An arginine sits near the start of a helix in the omega subunit of gammaproteobacterial DNA-directed RNA polymerase, offering a binder both a charged tip and a long hydrocarbon stem. This subunit is our target, and the starting design is a 73-residue minibinder that meets it with two helices.

Target sequence: MARITVEDCLEVVNNRFELVMMASKRARQLANGVPPLIENTNSEDKPTVLALREIAARKIDSKMIDEIEKAERERTEREAMEWAAAEVVADEDMSKSDD

Starting binder: SDDEIIKRLMVDAMEEFLPMLKEKKKKLSKEKLEEMLALLAEALSFFAEETGDPELVEAVKEKTEEFREIVDQ

Computed backbone of the complex, before any changes:
Amino acid sequence: MARITVEDCLEVVNNRFELVMMASKRARQLANGVPPLIENTNSEDKPTVLALREIAARKIDSKMIDEIEKAERERTEREAMEWAAAEVVADEDMSKSDD
Amino acid sequence: SDDEIIKRLMVDAMEEFLPMLKEKKKKLSKEKLEEMLALLAEALSFFAEETGDPELVEAVKEKTEEFREIVDQ
């Protein structure tokens, strides 16, 4: 039976402050659609609970969370830049078509 | 319950943070401290809102404001 135990999380993380910071980052990733690393087919767990369960099960650690955070931030920035670039090209094509 | 576990974790984390904040204040710039506090406040608020307990949400806001005052000294 997979329940949250803070004690299991503290074997992975040094203190409760770091645990909350770590779990918050992970919970936001899960809420934004990043796939969970633990089975959640009965999907009643909130993102915060799911994040704590992943940490307790040792499926993820702070290094992985930070790398995922960086990758998601970089992907979002690249997508925004690609979106902006595509809009510029489209505007120029329409201007030339008007001629 | 999961909500009680999260509430206890948050209370304990806030208590553990105070001595860490005082130590970090000696080592980090005010800008780094403000960034760290903003991230903590967002984390605590996110967890509190998940419980649906408005008194916990308010307590988190009050506690994080207390931390901010320490940083601003």
């Amino acid at each position: 039976m997979a329940r949250i135990t803070v004690e299991d999380c503290l074997e992975v993380v040094n203190n409760r402050f770091e645990l909350v910071m770590m779990a918050s980052k992970r919970a936001r990733q899960l809420a934004n659609g990043v796939p969970p690393l633990i089975e959640n087919t009965n999907s009643e767990d909130k993102p915060t609970v799911l994040a704590l369960r992943e940490i307790a099960a040792r499926k993820i650690d702070s290094k992985m969370i930070d790398e995922i955070e960086k990758a998601e931030r970089e992907r979002t920035e690249r997508e925004a830049m690609e979106w902006a670039a595509a809009e510029v090209v489209a505007d120029e094509d329409m201007s030339k078509s008007d001629d | 319950s999961d909500d009680e576990i999260i509430k206890r974790l948050m209370v304990d984390a806030m208590e553990e943070f105070l001595p860490m904040l005082k130590e970090k204040k000696k080592k980090l710039s005010k800008e780094k401290l403000e960034e760290m506090l903003a991230l903590l406040a967002e984390a605590l608020s996110f967890f509190a809102e998940e419980t649906g307990d408005p008194e916990l949400v308010e307590a988190v806001k009050e506690k994080t404001e207390e931390f901010r005052e320490i940083v601003d000294q």

That arginine is the target's R16, and beyond it the same helix presents F17, V20, M21, S24 and R28. All structures and statements about binding here come from computation, with no experiment behind them. Every mutation is in the binder, and each mutant is compared with the parent sequence, the best design up to that point.

## Methionine at 42, aspartate at 50

What do E42M and E50D do on the binder's second helix? Computed binding stays about level. M42 gives up a backbone hydrogen bond to the target's R28, while the shorter D50 keeps its contacts with the target's K46 and T48 and adds a hydrogen bond to T48. The changes may be minor, or may cancel.

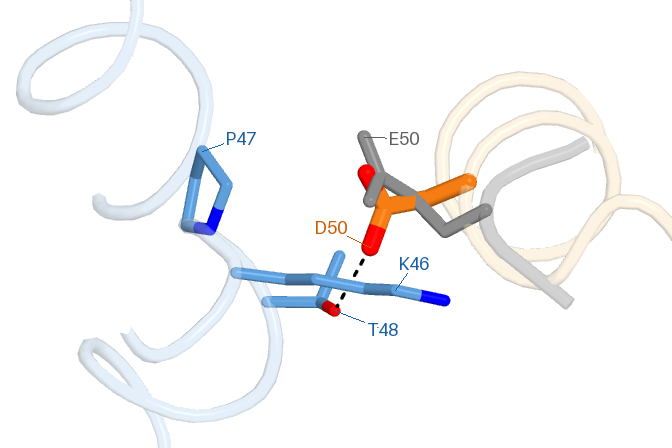
E50D beside the target's K46, P47 and T48, with the old side chain gray, the new one orange and target residues blue. The close-ups each come from a single predicted structure, whose polar contacts are dashed; the text follows the consensus of the predictions, so the two can differ.

## Arginine at 42, aspartate at 50

What if E50D comes with E42R? Again, computed binding hardly moves. R42 puts a positive charge near the target's R28, and D50 hydrogen bonds to the target's T48. Tolerating a charge reversal suggests that little depends on position 42, though D50 could be compensating.

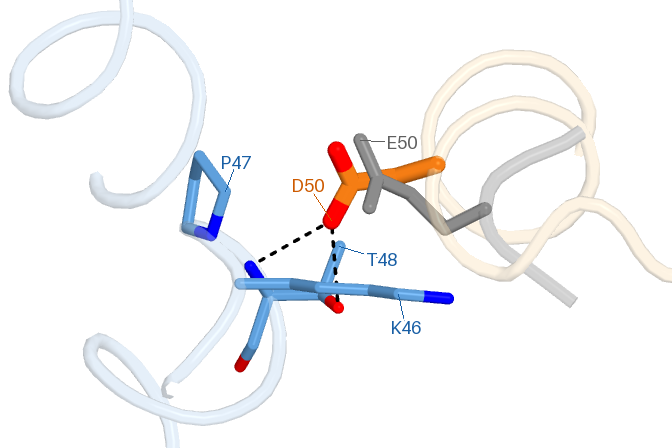
E50D with the target's K46, P47 and T48.

## Polar side chains at 9 and 12

How does the first helix take L9R and D12N? Computed binding goes down sharply, and no reliable bound arrangement emerges. In the parent, L9 nestles among the target's V6, L19, V20, L52 and the stem of R16, while D12 forms a salt bridge with R16. Burying a charge in that greasy pocket is a likely problem, although the mutations are not separated.

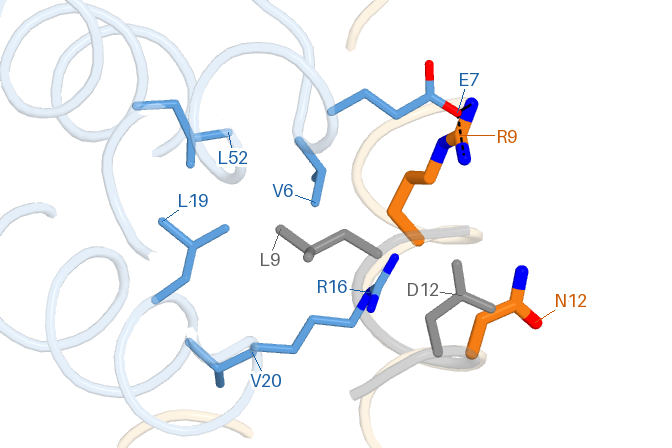
L9R and D12N amid the target's V6, R16, L19, V20 and L52.

## Lysine at 12, valine at 43

And D12K with A43V? Computed binding is essentially unchanged. K12 still lies along the target's R16, with like charges replacing the salt bridge. V43 reaches the target's M21 and S24, which alanine only grazed, while the binder's L40 loses M21. The salt bridge from position 12 looks dispensable.

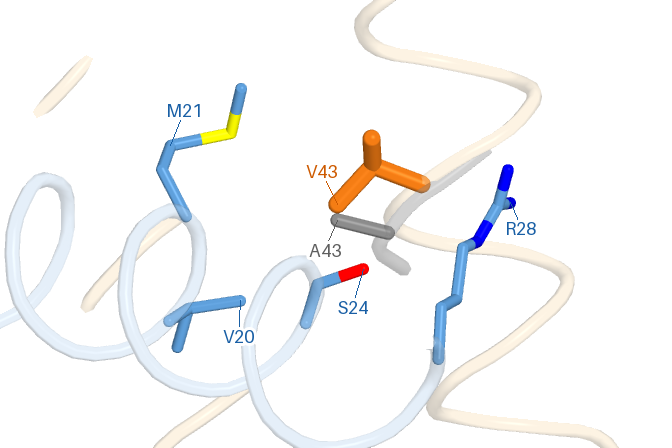
A43V beside the target's V20, M21, S24 and R28.

## Rings at 6 and 46

What comes of I6Y and F46H? Computed binding goes down a long way, leaving no dependable model of the complex. The binder's F46 had covered the target's A27, R28 and T48, and I6 had brushed T48, V49 and L52. Histidine may be too polar for the first patch, or tyrosine too bulky for the second.

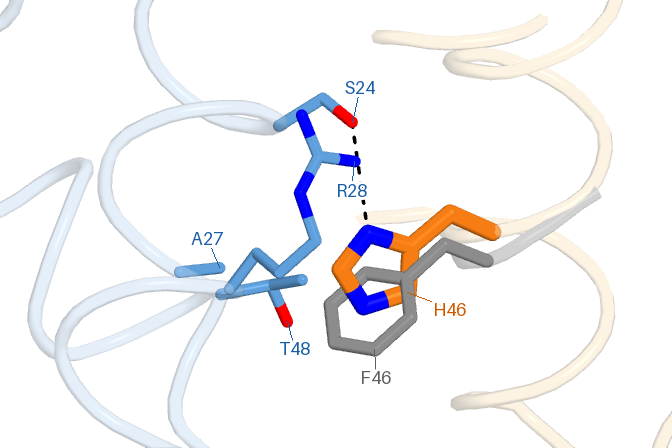
F46H near the target's S24, A27, R28 and T48.

## Asparagine at 6, tyrosine at 42

How do I6N and E42Y fare? Computed binding goes down. Both make contacts: N6 hydrogen bonds to the target's T48, and Y42 leans on the target's R28 in place of a backbone hydrogen bond. Since position 42 has accepted other changes, the likelier cost is a polar group at 6, beside the target's nonpolar V49 and L52.

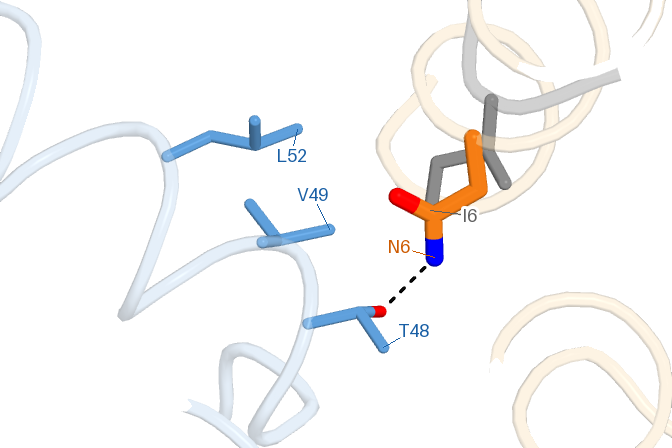
I6N next to the target's T48, V49 and L52.

## Asparagine at 2, phenylalanine at 44

What happens with D2N and L44F? Computed binding goes up, and this mutant becomes the parent sequence. N2 removes a negative charge near the target's D45 and touches its I4 as well as V49. L44 only skimmed the target's V20, whereas F44 spreads over F17, V20 and M21, though the binder's A13 and L40 lose their contacts with V20 and M21 respectively. Less repulsion and fuller hydrophobic coverage could both contribute.

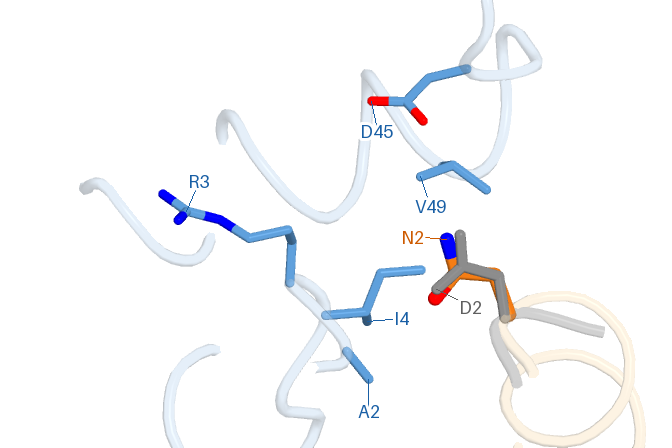
D2N among the target's A2, R3, I4, D45 and V49.

## Threonine at 12, leucine at 42

In the new parent, what do D12T and E42L change? Computed binding holds roughly steady. Here D12 and E42 had formed salt bridges with the target's R16 and R28. Both go, as does the bridge from the binder's D3 to the target's K46, while T12 stays against R16. These charge pairs seem to contribute little overall.

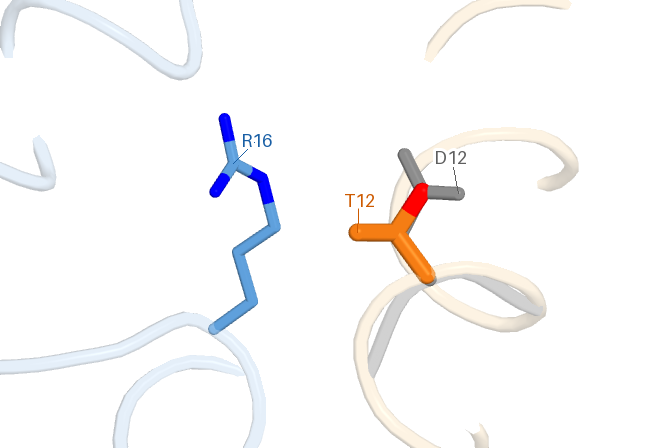
D12T beside the target's R16.

## Aspartate at 42, asparagine at 50

Do E42D and E50N make a difference? Computed binding stays about where it was. D42 preserves the salt bridge with the target's R28. N50 still touches the target's T48 but drops the backbone hydrogen bond to K46, suggesting that position 50 needs neither that bond nor its charge.

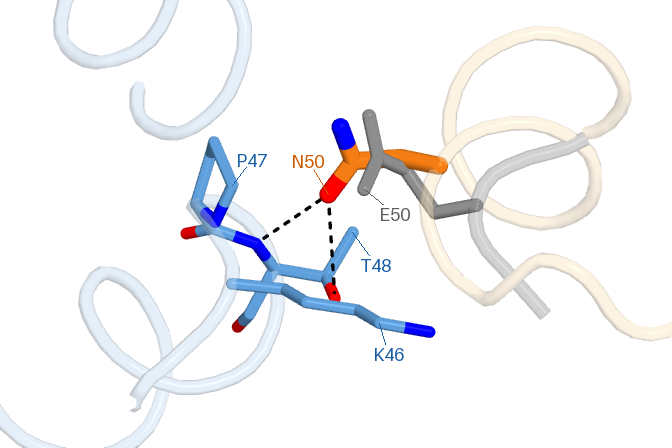
E50N near the target's K46, P47 and T48.

## Isoleucine at 13, aspartate at 16

What about A13I and E16D? Computed binding goes down steeply. I13 touches the target's F17 and V20 as well as R16. D16 keeps the salt bridge to R16 but loses glutamate's packing and its hydrogen bond to the R16 backbone. The binder's L9 also leaves the target's L19 and L52, so the larger residue at 13 may be levering the helix out of place.

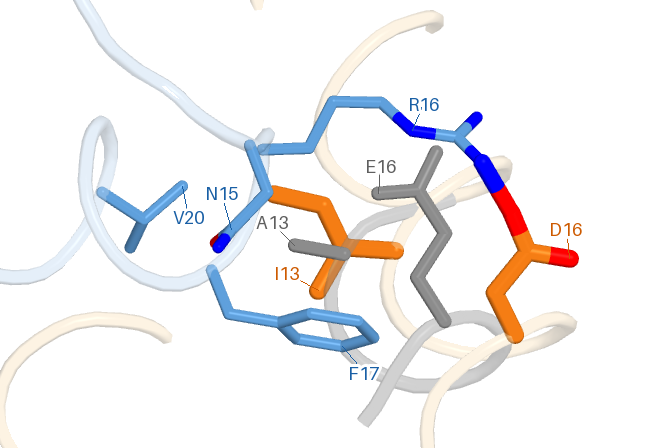
A13I and E16D facing the target's N15, R16, F17 and V20.

## Leucine at 17, isoleucine at 39

Where do F17L and L39I lead? Down goes computed binding. L17 still meets the target's F17, but without a ring, and position 39 remains at the fringe of the target's M21. Polar links to the target's R28 and K46 disappear elsewhere. Lost aromatic contact may matter, though the local contacts do not settle the cause.

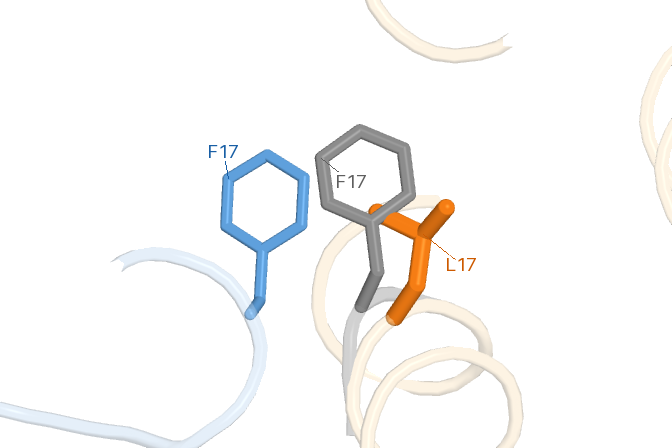
F17L against the target's F17.

## Alanine at 6, methionine at 44

What follows from I6A and F44M? Computed binding goes down heavily. A6 no longer reaches the target's L52, and M44 retains only a glancing contact with V20 where the ring covered the target's F17, V20 and M21. Each helix gives up hydrophobic contact, which probably explains the drop.

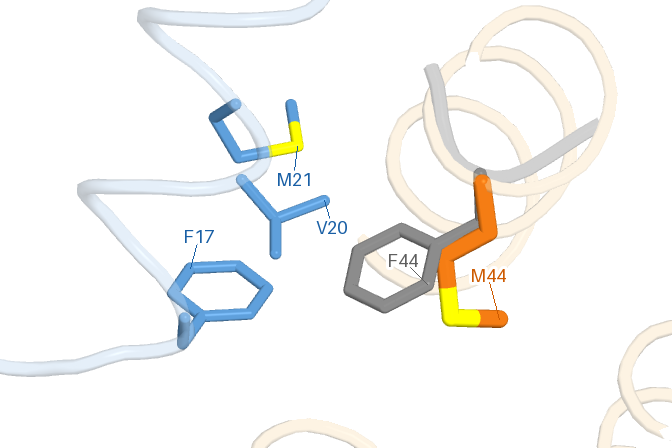
F44M beside the target's F17, V20 and M21.

## Alanine at 16, valine at 17

How does the binder respond to E16A and F17V? Its computed binding goes down. A16 has no lasting contact with the target, so the salt bridge, backbone hydrogen bond and packing at R16 all vanish. V17 still touches the target's F17 with a smaller side chain. Either change could be responsible.

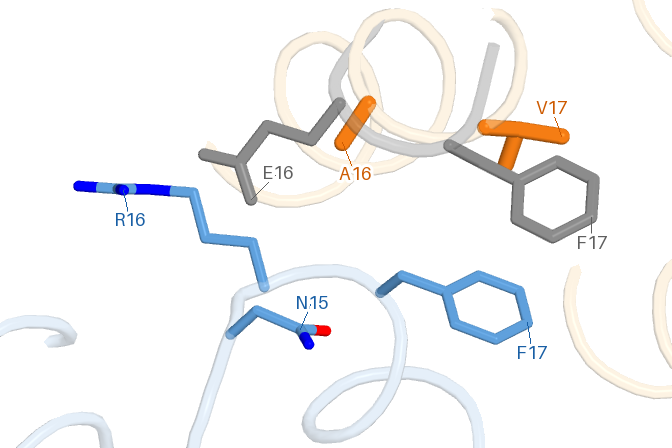
E16A and F17V opposite the target's N15, R16 and F17.

## Glutamate at 3, glycine at 44

What is the effect of D3E and F44G? Computed binding goes down. E3 loses the salt bridge to the target's K46, and G44 leaves the patch at the target's F17, V20 and M21 without its ring. That bridge has been lost harmlessly before, which points toward position 44, where glycine may also loosen the helix.

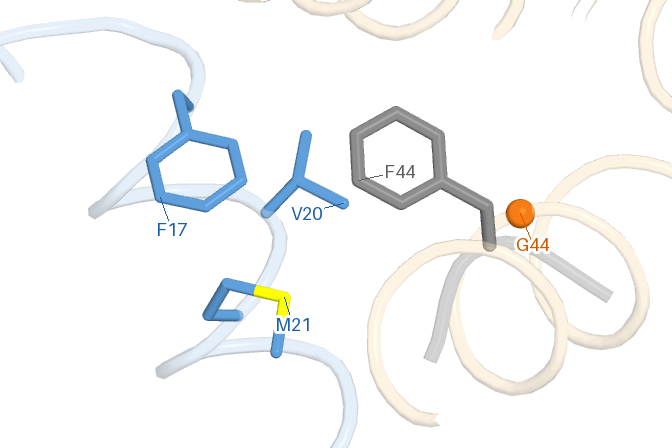
F44G near the target's F17, V20 and M21.

## Isoleucine at 13, leucine at 43

What if A13I is paired with A43L? Computed binding goes down drastically, with no trustworthy placement of the binder. The parent's alanines sit close to the target, A13 at R16 and A43 at M21 and S24. Both mutants carrying I13 fall a long way, suggesting crowding there, though L43 may add trouble of its own.

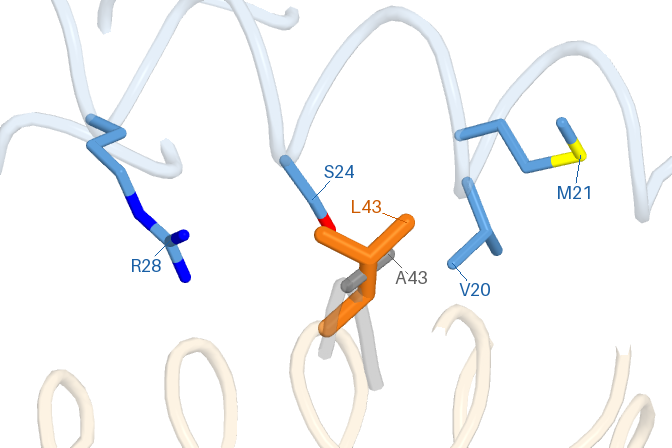
A43L by the target's V20, M21, S24 and R28.

## Lysine at 16, glutamine at 42

How do E16K and E42Q play out? Computed binding goes down by a wide margin. K16 sets a positive charge against the target's R16, losing the salt bridge and backbone hydrogen bond, and the binder's L9 slips off R16 too. Q42 loses its bridge to the target's R28, but that was tolerated with leucine, so the reversal at 16 is the stronger suspect.

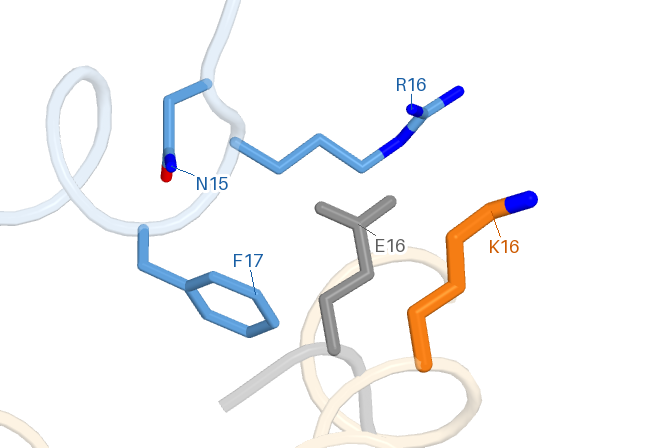
E16K facing the target's N15, R16 and F17.

## Isoleucine at 9, phenylalanine at 39

What do L9I and L39F bring? Computed binding goes down sharply. I9 keeps the target's V6 and L19 but misses R16, V20 and L52, while F39 is as marginal to the target's M21 as leucine was. Isoleucine branches nearer the backbone, so this pocket seems to select for shape as well as greasiness.

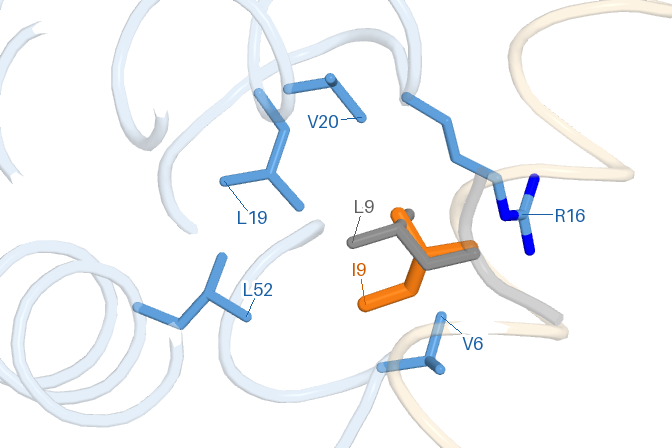
L9I among the target's V6, R16, L19, V20 and L52.

## Glutamate at 43, serine at 51

And A43E with T51S? Computed binding goes up, making this mutant the parent sequence. E43 keeps alanine's contacts and adds a hydrogen bond to the target's S24 and a salt bridge to R28. S51 makes a backbone hydrogen bond to the target's K46 as the binder's E50 loses its own, and the binder's M10 and A13 settle against the target's V20. Glutamate's slim stem and charged tip plausibly suit this spot, but the mutations share the credit.

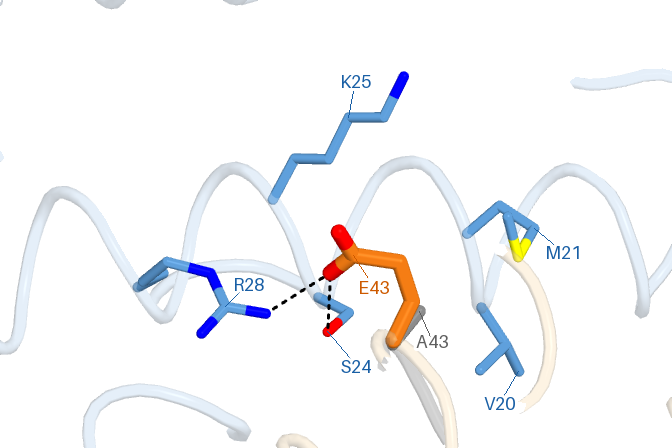
A43E with the target's V20, M21, S24, K25 and R28.

## Leucine at 1, tryptophan at 3

What do S1L and D3W do at the binder's N-terminus? Computed binding goes down markedly. L1 reaches the target's I4, T5, V49 and L52, where serine had no stable contact, and W3 rests on the target's K46 instead of forming a salt bridge. Meanwhile the binder's N2, I6 and F47 lose the target's V49, T48 and A27 respectively. The added bulk may displace a better fit.

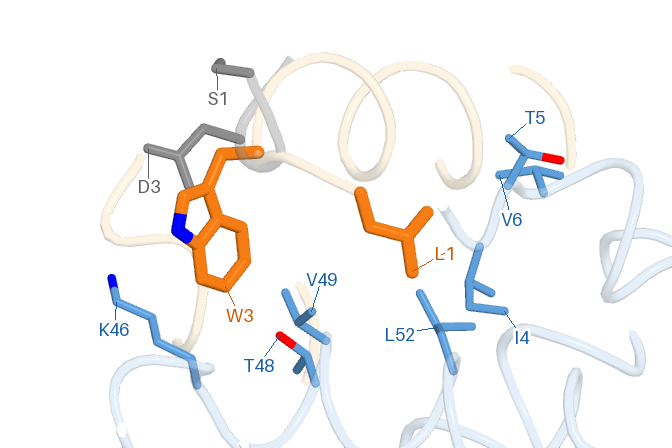
S1L and D3W near the target's I4, T5, K46, V49 and L52, with the old binder laid onto the new pose.

## What the target wants

The best design carries D2N, L44F, A43E and T51S. Its interface is modelled with confidence, and its computed binding is far above that of the start.

Final binder: SNDEIIKRLMVDAMEEFLPMLKEKKKKLSKEKLEEMLALLAEEFSFFAEESGDPELVEAVKEKTEEFREIVDQ

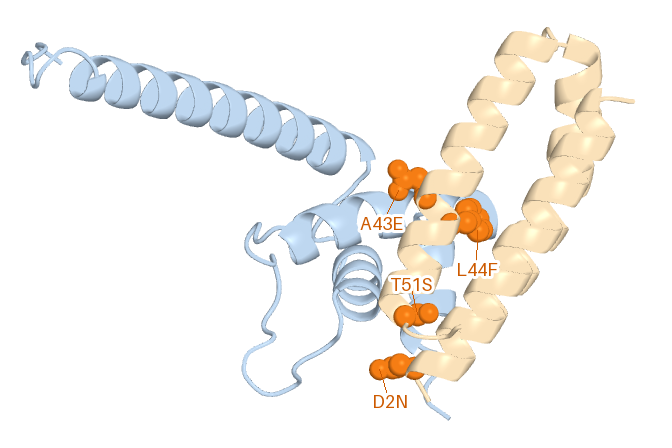
The whole final complex, with the target pale blue, the binder pale orange and side chains that differ from the start as orange spheres.

Since the mutations came in pairs, preferences at single positions are inferences. The predictions favor a well-fitted hydrophobic core: leucine at binder position 9 in the target's V6, L19, V20 and L52 pocket, isoleucine at 6 beside L52, and phenylalanines at 17 and 44 around the target's F17. The binder's F46 and F47 extend the core over the target's A23, A27, R28 and T48, although F47 is never varied.

Around that core, they favor glutamate at 16 for the target's R16 and glutamate at 43 for its S24 and R28. Small alanine at 13, neutral asparagine at 2 and serine at 51 complete the arrangement, while binder positions 12, 42 and 50 look permissive.

They argue against charge or altered branching at 9, removing the rings at 17, 44 or 46, and shortening or reversing the charge at 16. Extra bulk at 13 or at the N-terminus is also best avoided, even when it adds contacts.